# Fitting a minibinder to a Vibrio integrase

This site on a site-specific integrase from Vibrio poses a mixed chemical problem. Its helices present oily and aromatic side chains close to many arginines and lysines, so a binder must cover nonpolar surface while accommodating charged groups. The candidate is a 67-residue minibinder with three helices.

Target, possibly one domain of the protein: MYTQKLPIFPSQLADFKVKAKQFSSIIEDITGCKRISSFNRNDWLAVAIGYKGHSDLVQTSKQRTLTDRSSQLVIFSKSHYFSSKIKSIFASQLSTTQVDIELAVTKMRQIEREELLLSDQLADDATLPIPSHLLRSITSALMNLPDSMIANIWHLALLTGLRLNELLSRRMVDVQTDRLLVENKQQSKAQTVHLTERAALLINQIKNDNPDSIFLFESGSKANSSPISASYVIKSFKNLSKEIGQPITVQNARATYIYSFQRKSAENLSMSGLAGHKCVNMTKHYVTKVKALAEQTRRVRTSKQLPFYRT

Starting binder: GADELIHAFNMAYLYGKKAGMPKDEAEELLDNAEEVFDYLEEEGEVTDVQKAKFNFVEKQFIREFLL

The predicted pose of the binder on its target:
């Protein structure tokens, strides 16, 4: 049986020790036990997540690239497998009940979830979805611009959810009938974005209006084949924002796209009038679907012997 | 893929919000959803937009059931 390791990246090494300290302090408060040394808490936590000890965790982490797959270190709420290992190892080392350690693990899971939500709140407060009445105002203001390029950027962002840099780097050859090829910067792999009928029509209009262009959005002020600069687009939205009286960016269009899938589902559910017992059945149906996907994932991981086996 | 996971997780959230979901069941659902998503991301089968959608549902789910 292979032991799973939780990957820790170099940028997370300080946070690992902070979490070990927080957890140990909670255990000390719950059980009244003696202060747990920094060596022991770091070492026991490292063992619980699959390393030989804290030194092994540090050495292994320094050999990984600095590419962070997550903006936050998550240990206690990562999976039931790791939280169970943490509970077992600390209970054994402290000669205390697993119930007391489980309570501390539960508190750490809560802390991690609260940190995740706070971090998201600080990062996302400037990129809220746009209400419908403001969308109409933005559309009207965009129609008053001398050319359609800024309007086309806005509407394509609304229809695809792409970031500004992704939109501006799109070439005419990236367009297929019902999809758009986009590079995944983090995965080094081309990905596709589905195009709704409206998005496909908009792109076809852009192609028809710009038959000699290589990029969807080309600079008119340069010799051939340059995409429009992000700085020019950003400045255009700053001017638009002054006209409307609210800060508007392409990120607001992306946020509007991302949140719209749930908004429509929530409206449909609210309109359905389903009785509570039928909502329980539907909840169980979708919970079972997610569980089945997880079981399939575990079977695939077993056949491939992936590092995160046994979750 | 990723769209199937996001849809199922989102619908479990929306129905569960109306019907209620015990904390232990919510923990298990979240663990299962994250396990599938992490696998898909490791295999390069998650677009940036899909990641944003999953993160959005996950945070709402945590706010509703796990705080």
């Amino acid at each position: 049986m292979y032991t799973q390791k939780l990957p820790i990246f170099p940028s997370q090494l300080a946070d690992f020790k902070v979490k070990a300290k927080q957890f140990s302090s909670i255990i000390e408060d719950i059980t009244g036990c003696k202060r747990i040394s920094s060596f022991n808490r770091n070492d026991w936590l490292a063992v619980a997540i699959g390393y030989k000890g804290h030194s092994d965790l540090v050495q292994t982490s320094k050999q990984r690239t600095l590419t962070d797959r997550s903006s936050q270190l998550v240990i206690f709420s990562k999976s039931h497998y790791f939280s169970s290992k943490i509970k077992s190892i600390f209970a054994s080392q402290l000669s205390t009940t697993q119930v007391d350690i489980e309570l501390a693990v539960t508190k750490m899971r809560q802390i991690e979830r609260e940190e995740l939500l706070l971090s998201d709140q600080l990062a996302d407060d400037a990129t809220l979805p746009i209400p419908s009445h403001l969308l109409r105002s933005i559309t009207s203001a965009l129609m008053n611009l001398p050319d359609s390029m800024i309007a086309n950027i806005w509407h394509l962002a609304l229809l695809t959810g792409l970031r500004l840099n992704e939109l501006l780097s799109r070439r005419m050859v990236d367009v297929q009938t019902d999809r758009l090829l986009v590079e995944n910067k983090q995965q080094s792999k081309a990905q596709t974005v589905h195009l709704t009928e409206r998005a496909a029509l908009l792109i076809n209009q852009i192609k028809n209006d710009n038959p000699d262009s290589i990029f969807l959005f080309e600079s008119g002020s340069k010799a051939n084949s340059s995409p429009i600069s992000a700085s020019y687009v950003i400045k255009s939205f700053k001017n638009l924002s002054k006209e409307i009286g609210q800060p508007i960016t392409v990120q607001n269009a992306r946020a509007t796209y991302i949140y719209s899938f749930q908004r429509k589902s929530a409206e449909n559910l609210s309109m359905s009038g389903l009785a509570g017992h039928k909502c329980v059945n539907m909840t169980k149906h979708y919970v079972t679907k997610v569980k089945a996907l997880a079981e399939q994932t575990r079977r695939v991981r077993t056949s491939k012997q992936l590092p995160f086996y046994r979750t | 893929g990723a769209d199937e996971l996001i849809h199922a997780f989102n619908m479990a959230y929306l129905y569960g919000k109306k019907a209620g979901m015990p904390k232990d069941e919510a923990e298990e659902l979240l663990d299962n959803a994250e396990e599938v998503f992490d696998y898909l991301e490791e295999e390069g089968e998650v677009t940036d937009v899909q990641k944003a959608k999953f993160n959005f549902v996950e945070k709402q789910f945590i706010r509703e059931f796990l705080l």

Both the structures and the effects of each change are computed, not measured. Every change is made in the binder, and each mutant is built from and compared with the best design so far.

## 1. Y15L+E42D

How would you describe the predicted impact of Y15L+E42D on binding? Negligible, most likely, so the starting design stays.

In helix 1, Y15 lies against the target's L269, L274, C279, M282, T283 and Y286. The smaller leucine keeps much of this packing but loses L274, C279 and a backbone hydrogen bond to T283. The binder's M11 and L14 now reach target L269, perhaps compensating. In helix 2, D42 preserves the salt bridge that E42 makes with target R301.

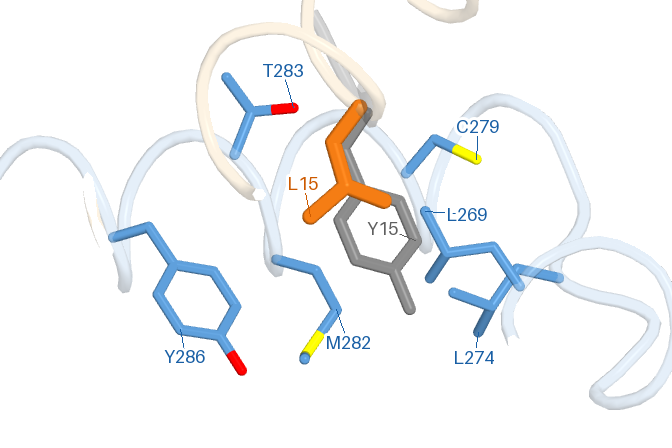
Y15L beside target L269, M282, T283 and Y286, with the old side chain gray, the new one orange and target residues blue. In every panel, a dashed line is a polar contact in that particular model; only those that persist from model to model count as bonds in the text.

## 2. A19Y+E27D+D48E

Does A19Y+E27D+D48E leave the predicted affinity intact? No, it drops, and the mutant is set aside.

A19 in helix 1 touches target C279 and V280, whereas the bulky tyrosine touches only C279. Nearby, the binder's Y15 and G16 lose their backbone hydrogen bonds to target T283. D27 in helix 2 keeps the salt bridges to target R109 and R113, but lengthening D48 in helix 3 breaks those to target R163 and R254. Crowding at 19 or a poor fit at 48 could explain the drop.

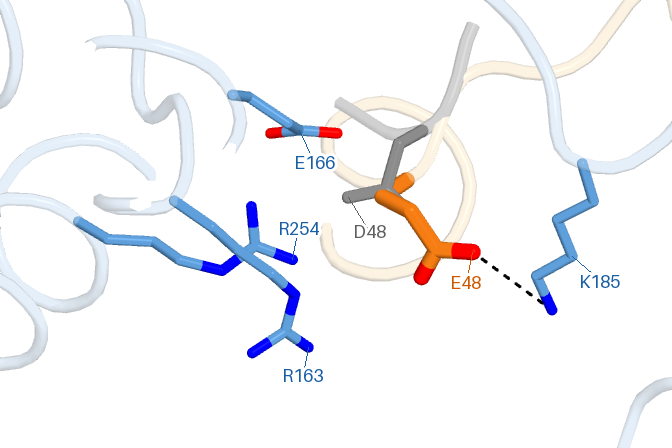
D48E with target R163, E166, K185 and R254.

## 3. E27D+E41H+K51F

Is the binder expected to bind better with E27D+E41H+K51F? No, about the same, and none of these changes is kept.

This time D27 loses the salt bridges to target R109 and R113, and the binder's D31 also lets go of R109. Exposed ion pairs compete with water, which may be why their loss costs so little. E41 in helix 2 only grazes target Q187, and neither H41 nor either residue at 51, in helix 3, holds a steady contact.

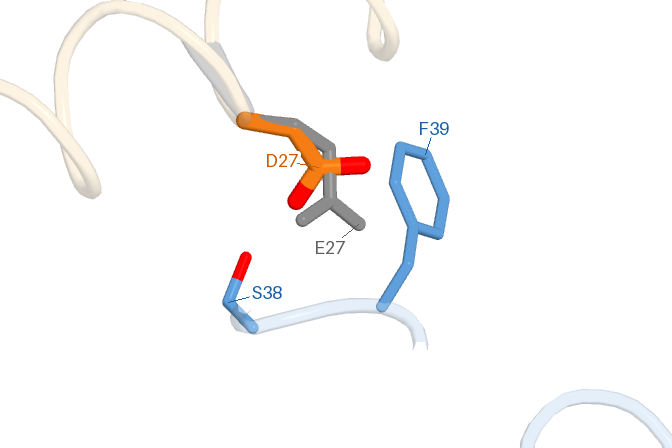
E27D with target S38 and F39, the old binder overlaid on the new pose.

## 4. T47S+E58Q

Is the T47S+E58Q version a better predicted binder than the best design so far? No, they are on par, so the starting design remains.

T47, in the loop before helix 3, rests on target Q191. Serine lacks threonine's methyl group and hardly reaches it, suggesting that this packing is dispensable. At position 58 in helix 3, neither glutamate nor glutamine engages the target steadily.

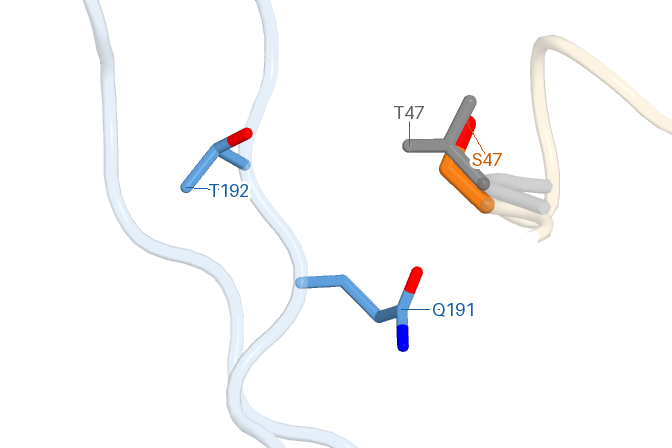
T47S beside target Q191 and T192.

## 5. N10Q+Y15Q+D48E

Would N10Q+Y15Q+D48E be a stronger or a weaker candidate for binding? Weaker, the prediction suggests, so it is dropped.

Q10 in helix 1 reproduces N10's packing on target F261 and hydrogen bond to target Q262. Q15 loses target L274 and Y286, and puts a polar amide into a largely nonpolar patch where leucine is tolerated. E48 keeps the salt bridge to target R163 but holds target R254 through a backbone hydrogen bond instead. D48E also appears in mutant 2, so it is a suspect alongside Y15Q.

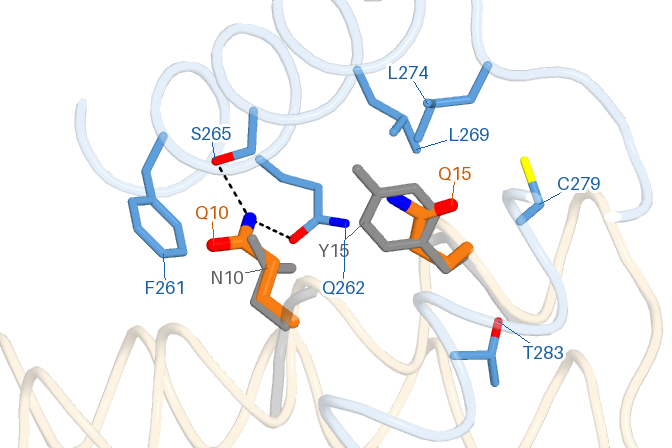
Y15Q and N10Q with target F261, Q262, L269, C279 and T283.

## 6. V49A+F56I

What impact is V49A+F56I predicted to have on binding? Probably a negligible one, and neither change is carried forward.

Both trim helix 3. V49 packs against target G161 and Y257, while alanine only brushes Y257 and R254. F56 spans target Y259, F261 and Q262, while isoleucine retains just Y259. The binder's K53 picks up target I258, but the contacts do not clearly explain why so much trimming is tolerated.

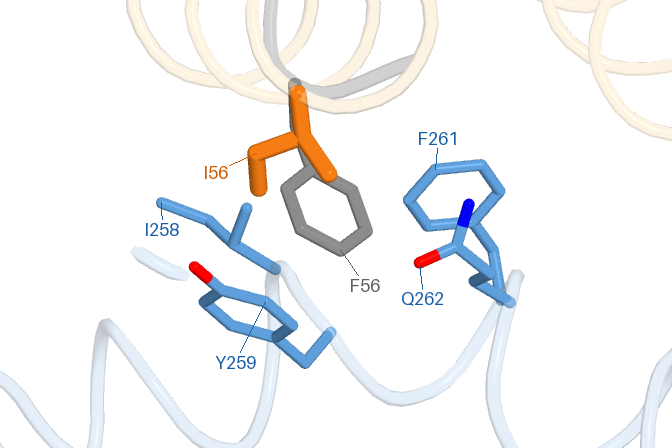
F56I with target I258, Y259, F261 and Q262.

## 7. Y15L+D48S

Is the modelled affinity unchanged by Y15L+D48S? No, it increases, and this mutant becomes the best design so far.

L15 keeps all of tyrosine's partners except target L274, along with the backbone hydrogen bond to target T283. The binder's M11 and L14 again reach target L269. S48 gives up the salt bridges to target R163 and R254 for a hydrogen bond to target E166 and a backbone hydrogen bond to R254.

A small hydroxyl may suit this spot because it can bond to E166, which a carboxylate would repel. Mutant 1 has Y15L without a gain, which points toward D48S, but it also carries E42D and so cannot settle the matter.

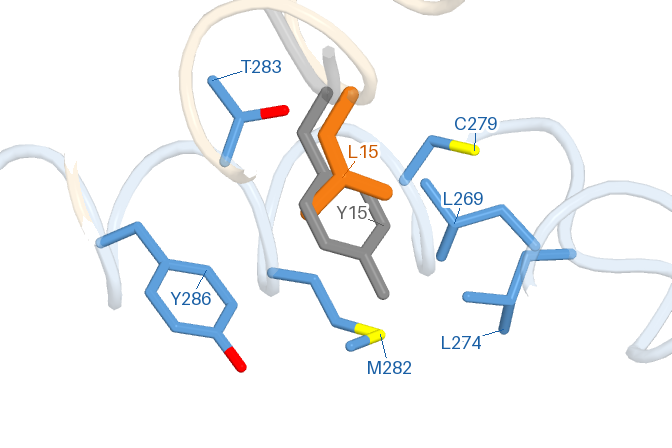
Y15L among target L269, L274, C279, M282, T283 and Y286.

## 8. K18M+E35A

Does the binder bind better with K18M+E35A, according to the prediction? No, about the same, so mutant 7 stays ahead of the starting design as the one to build on.

In helix 1, methionine touches target C279 just as K18 does, so this contact appears not to need a charge. In helix 2, A35 forfeits E35's packing and salt bridge with target R298 and only skims target T297 and R301. That ion pair seems dispensable here.

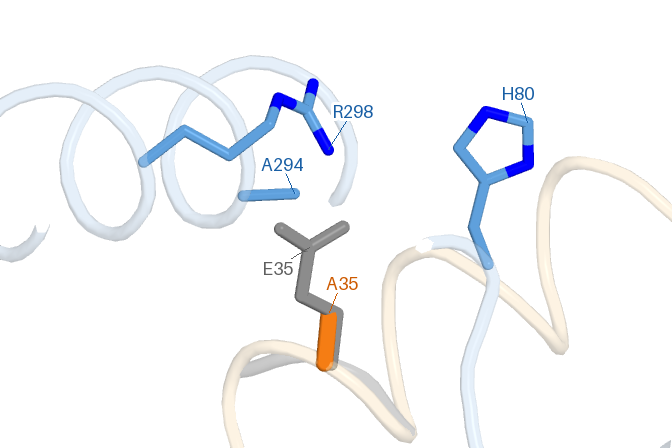
E35A with target H80, A294 and R298.

## 9. L14N+E35Q+V49Q

Does L14N+E35Q+V49Q make a better predicted binder than the best design so far? No, a poorer one, and it is discarded.

L14 in helix 1 covers target Q262, S265, A266 and L269. Asparagine keeps only A266, and the binder's N10 loses its hydrogen bond to Q262. Q35 replaces the salt bridge to target R298 with a hydrogen bond. Q49 leaves target G161 and L162, keeps Y257, touches V193 and bonds to the backbone of T160.

Since alanine is tolerated at 35 and 49 in other mutants, lost nonpolar packing at 14 is a plausible cause, though a polar group at 49 could also be costly.

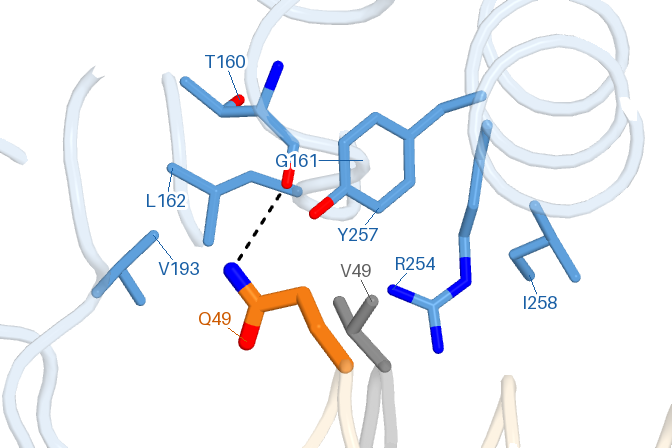
V49Q with target T160, G161, L162, V193 and Y257.

## 10. T47H+E58L

Would T47H+E58L be predicted to bind more strongly or more weakly? Neither; it seems equivalent and is not adopted.

H47 keeps the packing on target Q191 and adds a backbone hydrogen bond to it, plus contact with target V193. With serine also tolerated, this loop position appears permissive. E58 is only marginally in contact with target L116, and leucine finds no steady partner.

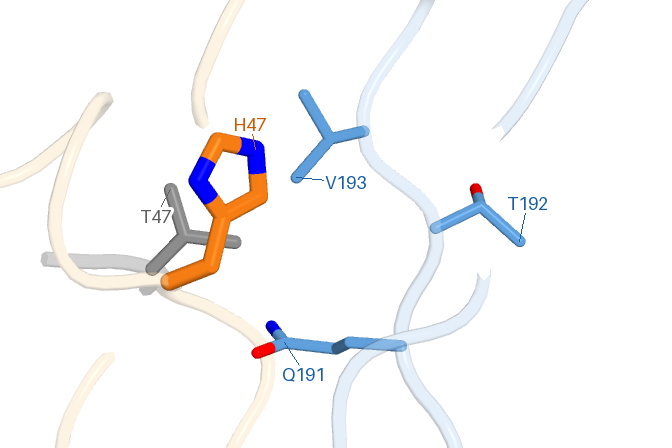
T47H beside target Q191, T192 and V193.

## 11. E45D+L67M

How would you describe the computed effect of E45D+L67M on binding? Negligible, most likely, so mutant 7 remains the best design so far.

Loop residue E45 lies at the fringe of target Q187, K189 and Q191. Aspartate forms a salt bridge with K189, without evident benefit. At the binder's C terminus, methionine packs on target E114 and L117 as leucine does, one nonpolar side chain standing in for another.

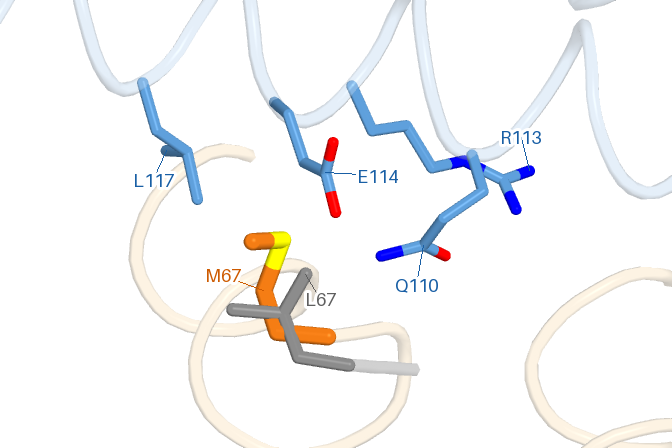
L67M with target Q110, R113, E114 and L117.

## 12. N32D+D38N+E58Q

Does N32D+D38N+E58Q leave the expected affinity where it is? No, it rises, and all three changes are carried forward.

In helix 2, D32 turns a hydrogen bond with target R298 into a salt bridge, keeping contact with target A294 but not K291. N38 trades a salt bridge to target K78 for packing on that lysine and a hydrogen bond to its backbone. Q58 settles against target L116.

Moving the negative charge along helix 2 may match the target better: aspartate complements arginine, while an amide can donate a hydrogen bond to backbone. E58Q brings no gain in mutant 4, which hints at the helix 2 pair without isolating either change.

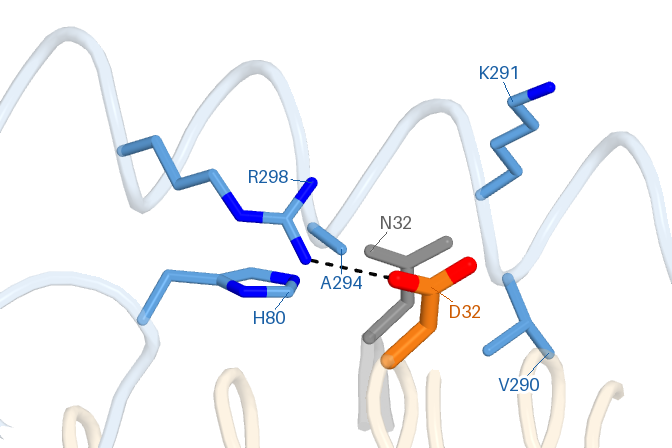
N32D with target H80, V290, K291, A294 and R298.

## 13. L5V+E42D

Is binding predicted to be better with L5V+E42D? Yes, and this mutant is the new best design so far.

L5 in helix 1 packs on target L293, which valine scarcely reaches. By now E42 forms salt bridges with both target K78 and R301. D42 keeps them, adding packing on target P7 and a backbone hydrogen bond to target Q187.

The shorter acid may seat the end of helix 2 more snugly. However, E42D brings no gain in mutant 1, so any benefit may depend on the intervening changes, and L5V could contribute too.

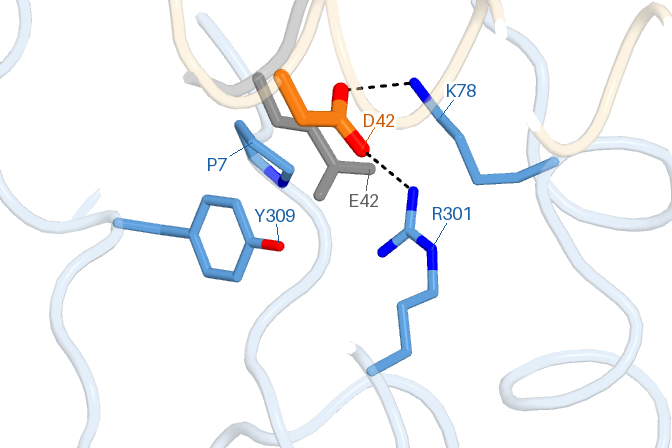
E42D with target P7, K78, R301 and Y309.

## 14. K59Y+I62V

Is the K59Y+I62V version a better predicted binder than the best design so far? No, it is a far poorer one, and it is rejected.

In helix 3, K59 lies across target L116 and L117 and forms a salt bridge with target D120. Tyrosine retains only L117 and cannot supply the positive charge. I62 packs on target R113 and L117, but valine, one carbon smaller, makes no steady contact. Together the changes appear to loosen the grip on this target helix, although their shares cannot be separated.

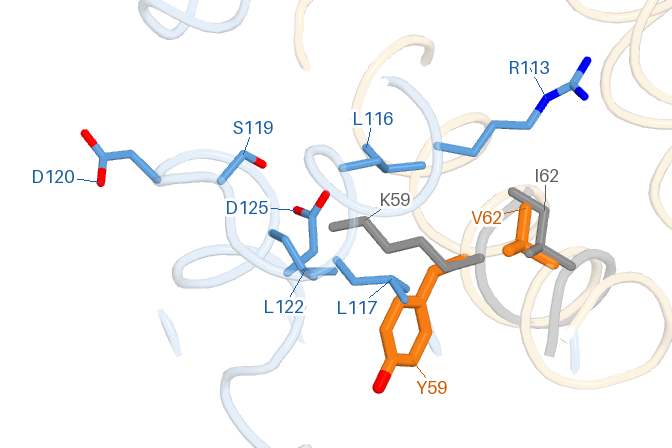
K59Y and I62V with target R113, L116, L117 and D120.

## The resulting design

The best design overall is mutant 13, which carries L5V+Y15L+N32D+D38N+E42D+D48S+E58Q. It is predicted to bind far better than the starting design, with a confidently modelled interface.

Final binder: GADEVIHAFNMAYLLGKKAGMPKDEAEELLDDAEEVFNYLEDEGEVTSVQKAKFNFVQKQFIREFLL

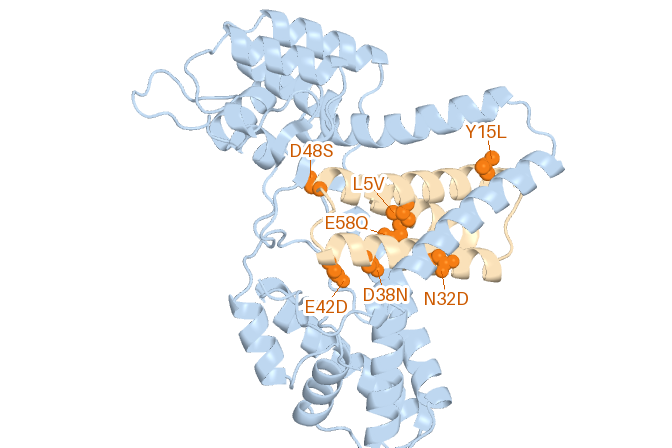
The whole final complex, with the target pale blue, the binder pale orange and side chains that differ from the start as orange spheres.

## What this target wants from a binder

Because the changes come in groups, these preferences are inferences. On binder helix 1, the predictions favor leucines at 14 and 15 against the patch around target L269, with a small residue at 19. On helix 2, they favor aspartate at 32 facing target R298, asparagine at 38 beside the backbone of target K78, and aspartate at 42 between target K78 and R301. On helix 3, they favor serine at 48 near target E166, plus lysine at 59 and isoleucine at 62 against the target helix bearing L117 and D120.

Binder positions 18, 47 and 67 appear forgiving, and an extra salt bridge is no guarantee of a predicted gain. The predictions disfavor combinations that put polar amides at 14 or 15, tyrosine at 19 or glutamate at 48, and most strongly the joint replacement of K59 and I62 with tyrosine and valine.